# Fitting a nanobody to an EthD domain-containing protein

The site considered here, on an EthD domain-containing protein from Xanthomonadales, posed a problem of mixed chemistry. Aliphatic and aromatic side chains from helices and strands lay beside acidic ones, so a nanobody had to cover nonpolar surface while accommodating nearby negative charge.

Target sequence: MIRLNILYPNTPGTRFDIDYYLATHMPMAKRLFGDVLKEVTLEYGMAGVEPGSPPAYIMSCHMRFESIEAFMDAWSQIGEQLGGDIPNYTDAAPLIQFSRIVPFD

Starting nanobody: QVQLVESGGGLVQAGGSLRLSCAASGSIKRVYSTGWYRQAPGKQRELVATIILGRFLNYADSVKGRFTISRDNAKNTVYLQMNSLKPEDTAVYYCRHVLVRDNELYSYWGQGTQVTVSS

The two are predicted to dock like this:
Amino acid sequence: MIRLNILYPNTPGTRFDIDYYLATHMPMAKRLFGDVLKEVTLEYGMAGVEPGSPPAYIMSCHMRFESIEAFMDAWSQIGEQLGGDIPNYTDAAPLIQFSRIVPFD
Amino acid sequence: QVQLVESGGGLVQAGGSLRLSCAASGSIKRVYSTGWYRQAPGKQRELVATIILGRFLNYADSVKGRFTISRDNAKNTVYLQMNSLKPEDTAVYYCRHVLVRDNELYSYWGQGTQVTVSS
Repeated sequence: MIRLNILYPNTPGTRFDIDYYLATHMPMAKRLFGDVLKEVTLEYGMAGVEPGSPPAYIMSCHMRFESIEAFMDAWSQIGEQLGGDIPNYTDAAPLIQFSRIVPFD
Repeated sequence: QVQLVESGGGLVQAGGSLRLSCAASGSIKRVYSTGWYRQAPGKQRELVATIILGRFLNYADSVKGRFTISRDNAKNTVYLQMNSLKPEDTAVYYCRHVLVRDNELYSYWGQGTQVTVSS
């Protein structure tokens, strides 16, 4: 059980079309991944820690998969279409990592 | 299991060009990233260029606009085209593949190829 984290940095002058992202890109991602994608959480940046500062990330996308292999196998089939759509909503270079989900209670 | 062999290094004058190749053999599956790193004498190994998930290109600031990473999937080969070479590009260049296995990331490195840029 792992999470793919996709973080869009908020550098000055960055374009991010949130309407396209929510109406077109993310619905396409859910459709193309199908059952391989177990869960999606989207976080829209509100503010930085310092008063009045902008958020470090415009958008953060967190997708849950059973394993890194499950993601990689799906990506090998859909990555050109899904990755090729990125310029339609942003010129940011996303930061990408895998994370283990750590239970905490 | 996975072997990486670099070639194409050598001596070149400043302003010249070289093309490095990295041929991969063995069980090449689920490649998370592939790329080039370099190490000059007395310095730490640094990233030069990578391809992540077959699409996301990263370059060190010092090589942007001069170096181009590419790959030929049919030949399991990754290339580094180095143009407008400078003496500070002198280093041993290493190929790296990061593969996914057992829900983990594993790095495989080549032996390196020397690039020497004379002024």

All structures, and the effects of all swaps, were computed rather than measured. Residues are numbered sequentially along each chain, not by an antibody convention, and every swap was in the nanobody. Each mutant was made from, and compared with, the current lead, initially the starting sequence.

## 1. L53A and F56I

L53A with F56I was flagged for a large predicted affinity loss. In CDR2, L53 had rested against target F71, M72 and W75, and F56 against target W75, I86, P94 and I96. Shrinking both plausibly removed too much nonpolar contact, but the mutant could not be placed reliably on the target.

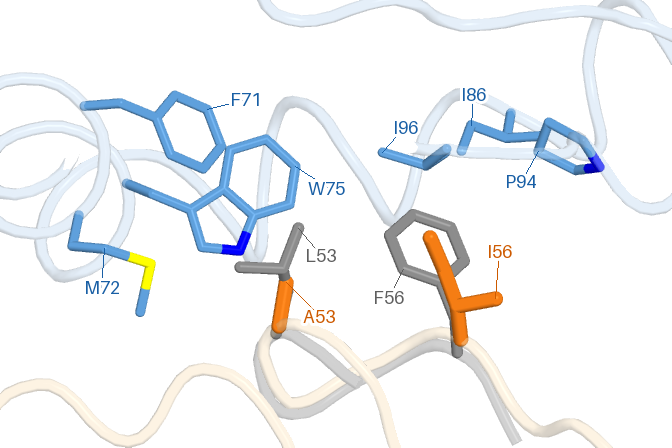
L53A and F56I with target F71, M72, W75, I86, P94 and I96, showing old side chains in gray, new ones in orange and target residues in blue. In every panel, a dashed line is a polar contact in that particular model; the text follows the consensus of the predictions, so the two can differ.

## 2. Y32F

Y32F was classed as affinity-enhancing in the prediction and became the current lead. This CDR1 ring kept its contact with target F98 and added M72, although nanobody F56 left target W75. Removing the hydroxyl probably suited these nonpolar neighbours.

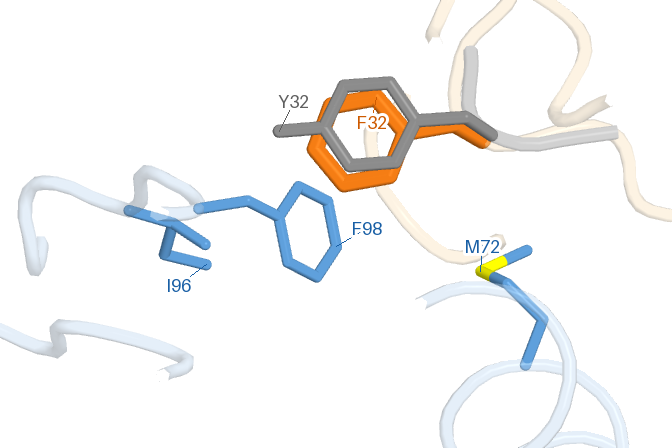
Y32F with target M72, I96 and F98.

## 3. R30Y

R30Y was estimated to leave binding about the same and was not kept. In CDR1, arginine had lain against target E69 and M72 and formed a salt bridge with D73. Tyrosine touched the same residues and hydrogen-bonded to D73, suggesting that positive charge was dispensable here.

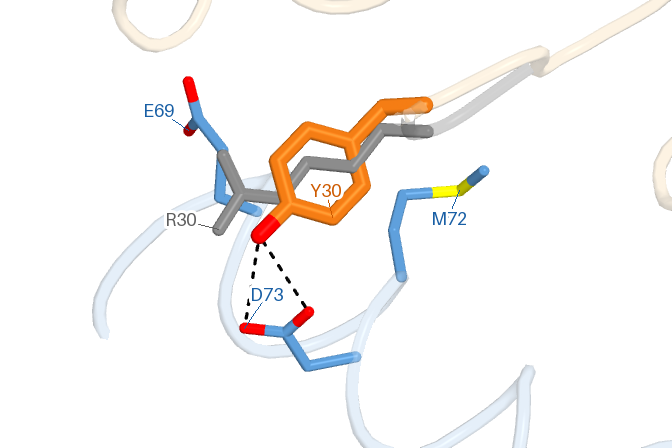
R30Y with target E69, M72 and D73.

## 4. R30F, R101I and L105Y

R30F, R101I and L105Y together signalled a predicted affinity loss and were dropped. F30 touched target D73 but could not hydrogen-bond to it. In CDR3, position 101 only grazed target E69 before and after, while Y105 largely lost leucine's contact with target F98. Nanobody F56 also left target I86 and I96, and no single swap could be blamed.

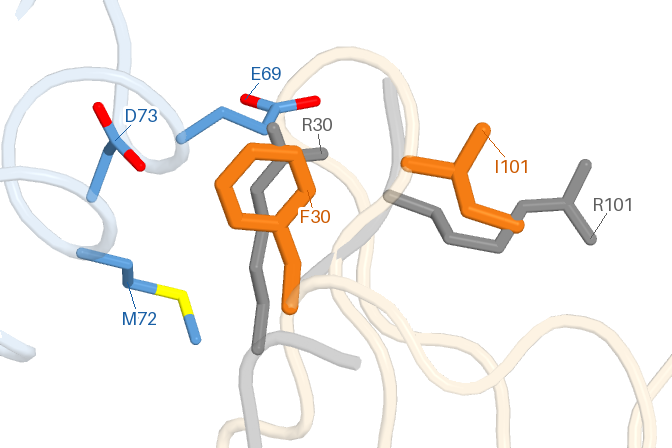
R30F and R101I with target E69, M72 and D73.

## 5. R30H and N103T

R30H with N103T was predicted to be strongly affinity-lowering and was discarded. H30 replaced the salt bridge to target D73 with a hydrogen bond. In CDR3, N103 had touched target S67 and made hydrogen bonds involving backbone with target I68 and E69; threonine merely brushed S67 and I68. Losing those bonds was a plausible cause, though the swaps were not separated.

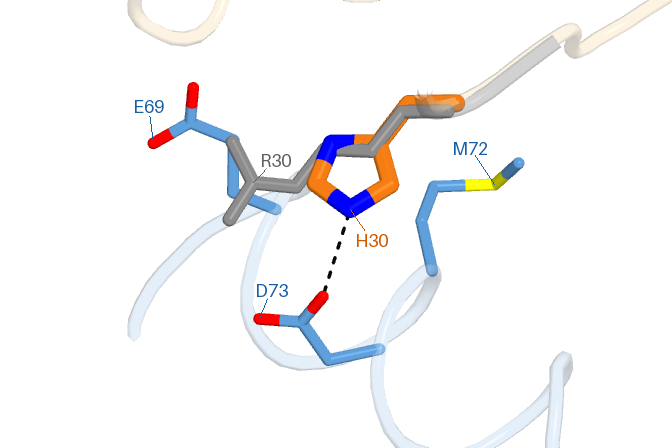
R30H with target E69, M72 and D73.

## 6. F32Y, V100K and N103G

F32Y, V100K and N103G were estimated to diminish binding greatly and were set aside. No dependable complex emerged, so explanations remained tentative. The swaps restored the hydroxyl at 32, put a charge where CDR3 valine had met target I68, E69 and M72, and removed the polar side chain at 103.

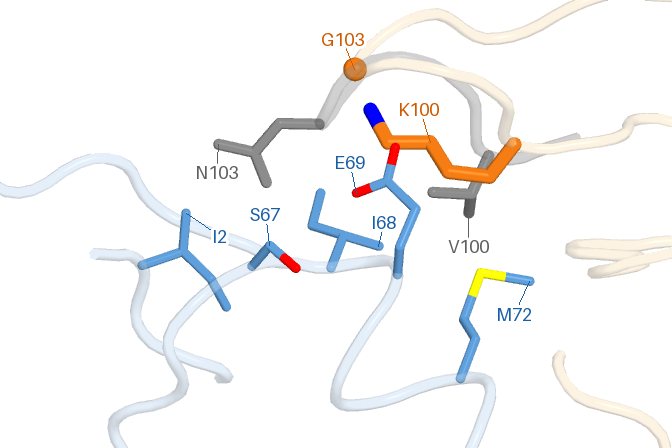
V100K and N103G with target S67, I68, E69 and M72.

## 7. N103D

N103D drew a flag for a predicted affinity loss and was not kept. Aspartate still touched target S67 and bonded to the I68 backbone, but the backbone hydrogen bond with target E69 disappeared. It also brought negative charge near that glutamate. Either effect may have been costly in this background.

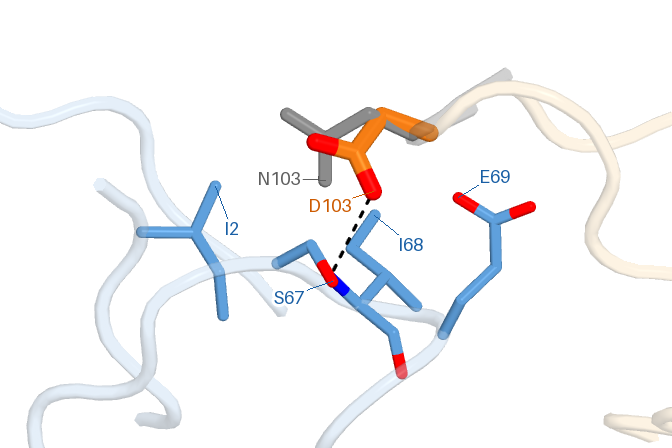
N103D with target S67, I68 and E69.

## 8. R55Y

R55Y was classed as roughly affinity-preserving in the prediction, leaving the current lead unchanged. This CDR2 arginine had touched target G83 and held E80 by a salt bridge and a hydrogen bond to its backbone. Tyrosine instead spread across target W75, G79, E80, G83 and G84. Glycines leave a helix surface open to a flat ring, which apparently compensated.

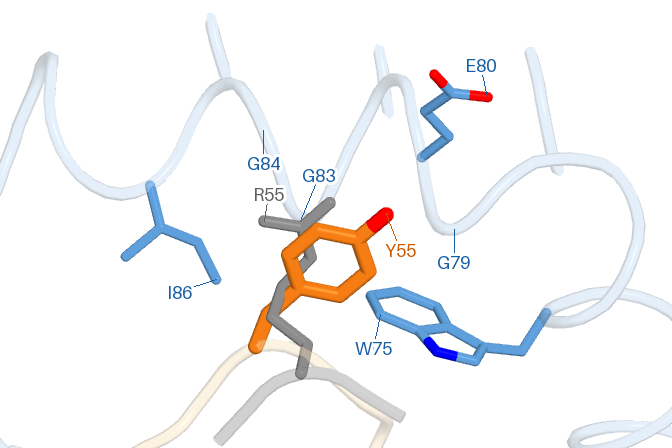
R55Y with target W75, G79, E80, G83 and G84.

## 9. L53Y and R55Y

L53Y with R55Y was estimated to weaken binding sharply and was discarded. Y55 again lay along the helix at target G79 to G83. Y53 kept leucine's contacts and reached target I96 and F98, while nanobody F32 lost target M72. Since R55Y alone was neutral, L53Y was implicated, perhaps because its larger, more polar ring crowded this nonpolar patch.

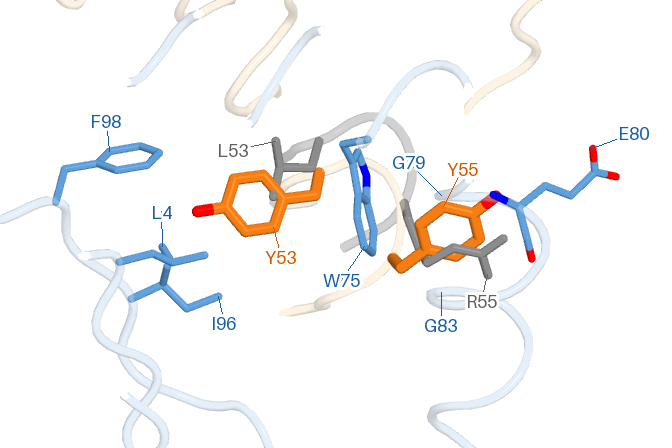
L53Y and R55Y with target W75, G79, E80, G83, I96 and F98.

## 10. F56I, V100M and N103H

F56I, V100M and N103H signalled a large predicted affinity loss and were dropped. I56 exchanged target I86 for P94, M100 lost target M72, and H103 hydrogen-bonded to target E69 but left S67 and I68. Nanobody D102 also lost its backbone bond to target E69. CDR3 seemed less well seated, although individual costs were unresolved.

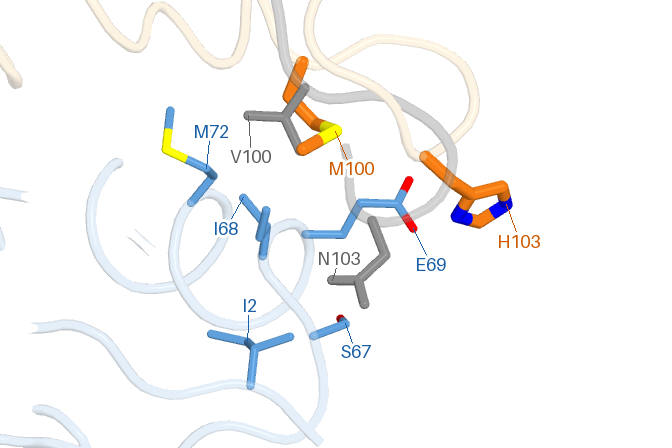
V100M and N103H with target S67, I68, E69 and M72.

## 11. L105I

L105I was predicted to be strongly affinity-lowering and was not kept. Leucine had rested on target F98, whereas isoleucine only skimmed F98 and I68, and nanobody V100 lost target M72. These side chains are isomers, so shape probably mattered: branching nearer the backbone may have disturbed the fit of CDR3.

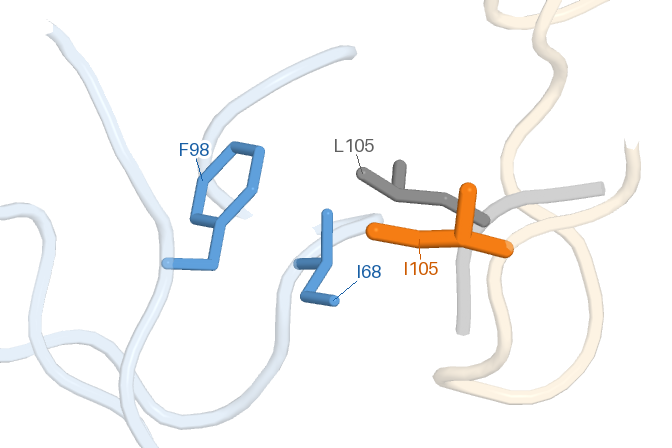
L105I with target I68 and F98.

## 12. F32V

F32V was estimated to change binding little, and the current lead stood. Valine still reached target M72 and F98, while nanobody L53 gained target I96. A nonpolar side chain appeared sufficient here, even without a ring.

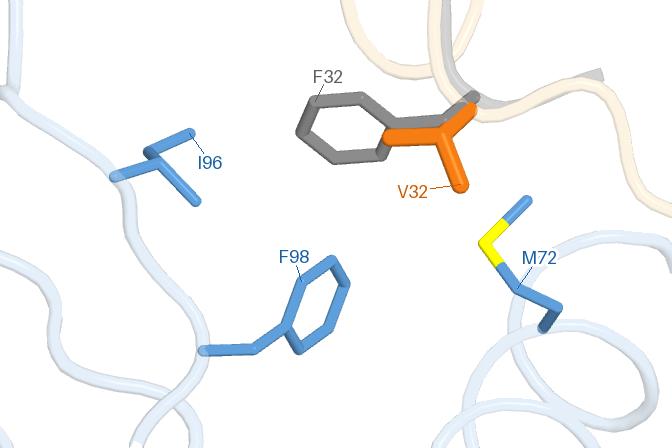
F32V with target M72, I96 and F98.

## 13. V31M, L53I and N103Y

V31M, L53I and N103Y were flagged for a large predicted affinity loss and discarded. Position 31 in CDR1 remained marginal, and I53 kept leucine's contacts. Y103 retained target S67 and E69 but lost the bond to the I68 backbone. Nanobody F32 and V100 both left target M72, suggesting a wider disturbance with no isolated cause.

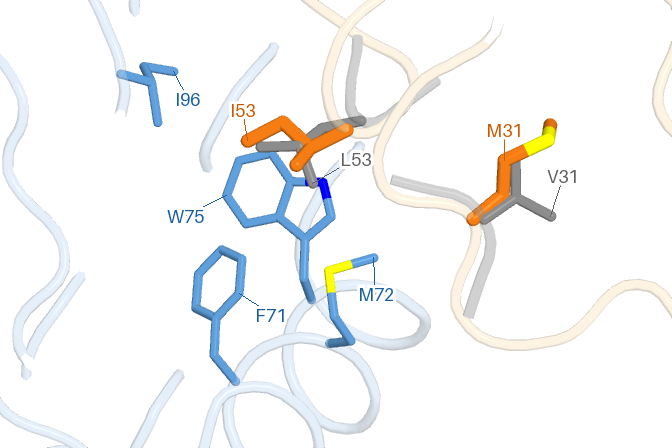
L53I and V31M with target F71, M72, W75 and I96.

## 14. F56W

F56W was classed as approximately affinity-preserving in the prediction and was not adopted. The larger ring added target W75 and P94 to I86 and I96. Nanobody R55 meanwhile traded its salt bridge with target E80 for a bond to the G83 backbone. There seemed to be room for tryptophan, but no net reward.

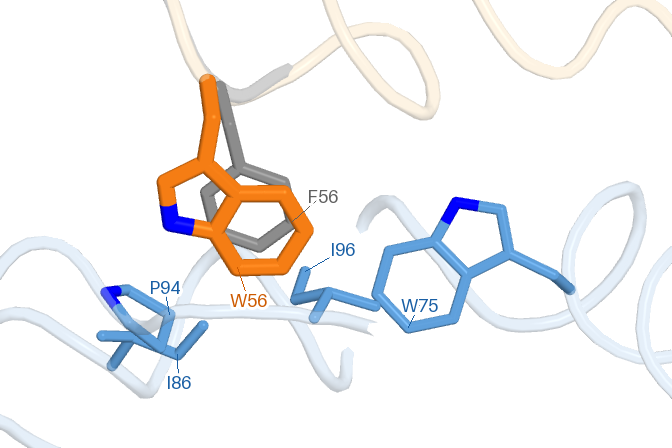
F56W with target W75, I86, P94 and I96.

## 15. R30Y, R55Y and N103D

R30Y, R55Y and N103D together were estimated to boost binding, and this mutant became the current lead. Y30 hydrogen-bonded to target D73, and Y55 covered target G79, E80, G83 and G84. D103 now bonded to the backbones of both target I68 and E69, despite the nearby like charge, while nanobody F32 and I52 gained target I96. Singly, these swaps had been neutral or unfavourable, so their effects appeared to depend on one another.

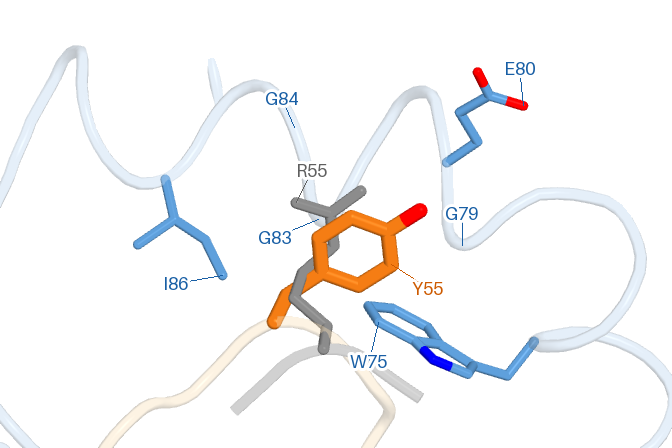
R55Y with target W75, G79, E80, G83 and G84.

## 16. T34M and F56Y

T34M with F56Y signalled a predicted affinity gain, and both were carried forward. Y56 added target W75 to I86, P94 and I96, although nanobody F32 lost target M72 and I96. Nanobody D102 no longer sat close to the like charge of target E69. Position 34 in CDR1 had no stable target contact before or after, but an indirect effect was possible, so neither swap earned sole credit.

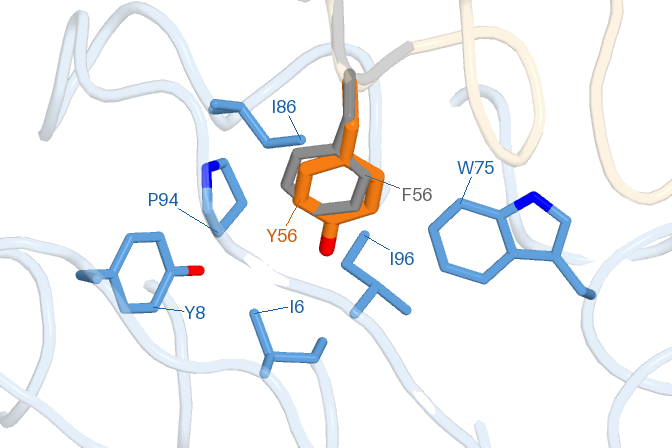
F56Y with target I6, Y8, W75, I86, P94 and I96.

## 17. Y30F and F32W

Y30F with F32W was predicted to be affinity-lowering and was dropped. F30 lost the hydrogen bond to target D73. W32 added target M72 and I96 to F98, but nanobody I52, N58 and L105 lost target I96, A93 and F98, respectively. The missing hydroxyl, the added bulk or both could have been responsible.

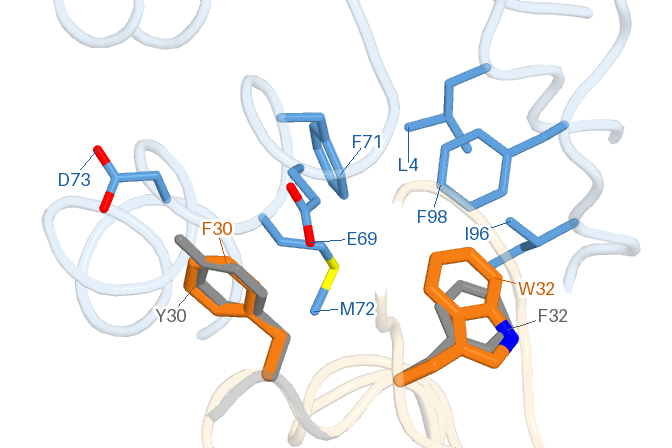
Y30F and F32W with target E69, M72, D73, I96 and F98.

## What the target wanted from a binder

The best design was mutant 16, carrying R30Y, Y32F, T34M, R55Y, F56Y and N103D. Its interface was modelled with confidence, and its predicted binding far exceeded that of the start.

Final nanobody: QVQLVESGGGLVQAGGSLRLSCAASGSIKYVFSMGWYRQAPGKQRELVATIILGYYLNYADSVKGRFTISRDNAKNTVYLQMNSLKPEDTAVYYCRHVLVRDDELYSYWGQGTQVTVSS

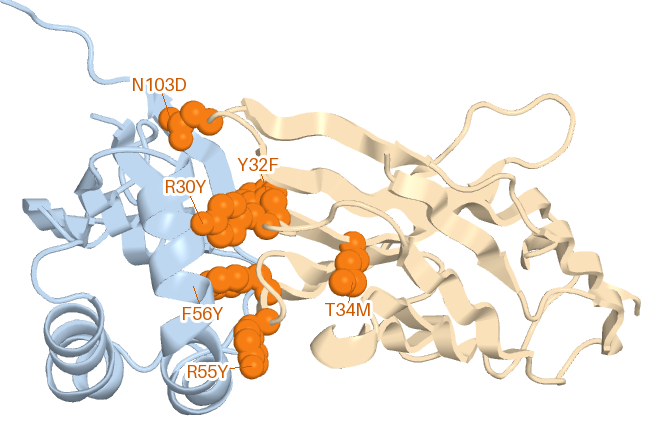
The final complex, with the target in pale blue, the nanobody in pale orange and side chains differing from the start as orange spheres.

At the nonpolar centre, the predictions favoured nanobody L53 against target F71, M72 and W75, V100 against target I68 and M72, and L105 against target F98. Position 32 suited phenylalanine or valine beside target F98, and position 56 an aromatic ring against target W75, I86, P94 and I96.

Around the edge, they favoured a hydrogen-bond donor at 30 for target D73, tyrosine at 55 over the target's glycine-rich helix, and a short polar side chain at 103 bonding to the target I68 backbone. Aspartate there was favoured only alongside Y30 and Y55.

The predictions argued most directly against isoleucine at 105 and tyrosine at 53. Every mutant replacing L53, V100 or L105, or putting anything but asparagine or aspartate at 103, also fared worse, though usually with other swaps present. Overall, they favoured well-fitted nonpolar side chains bordered by hydrogen bonds, with no need for salt bridges.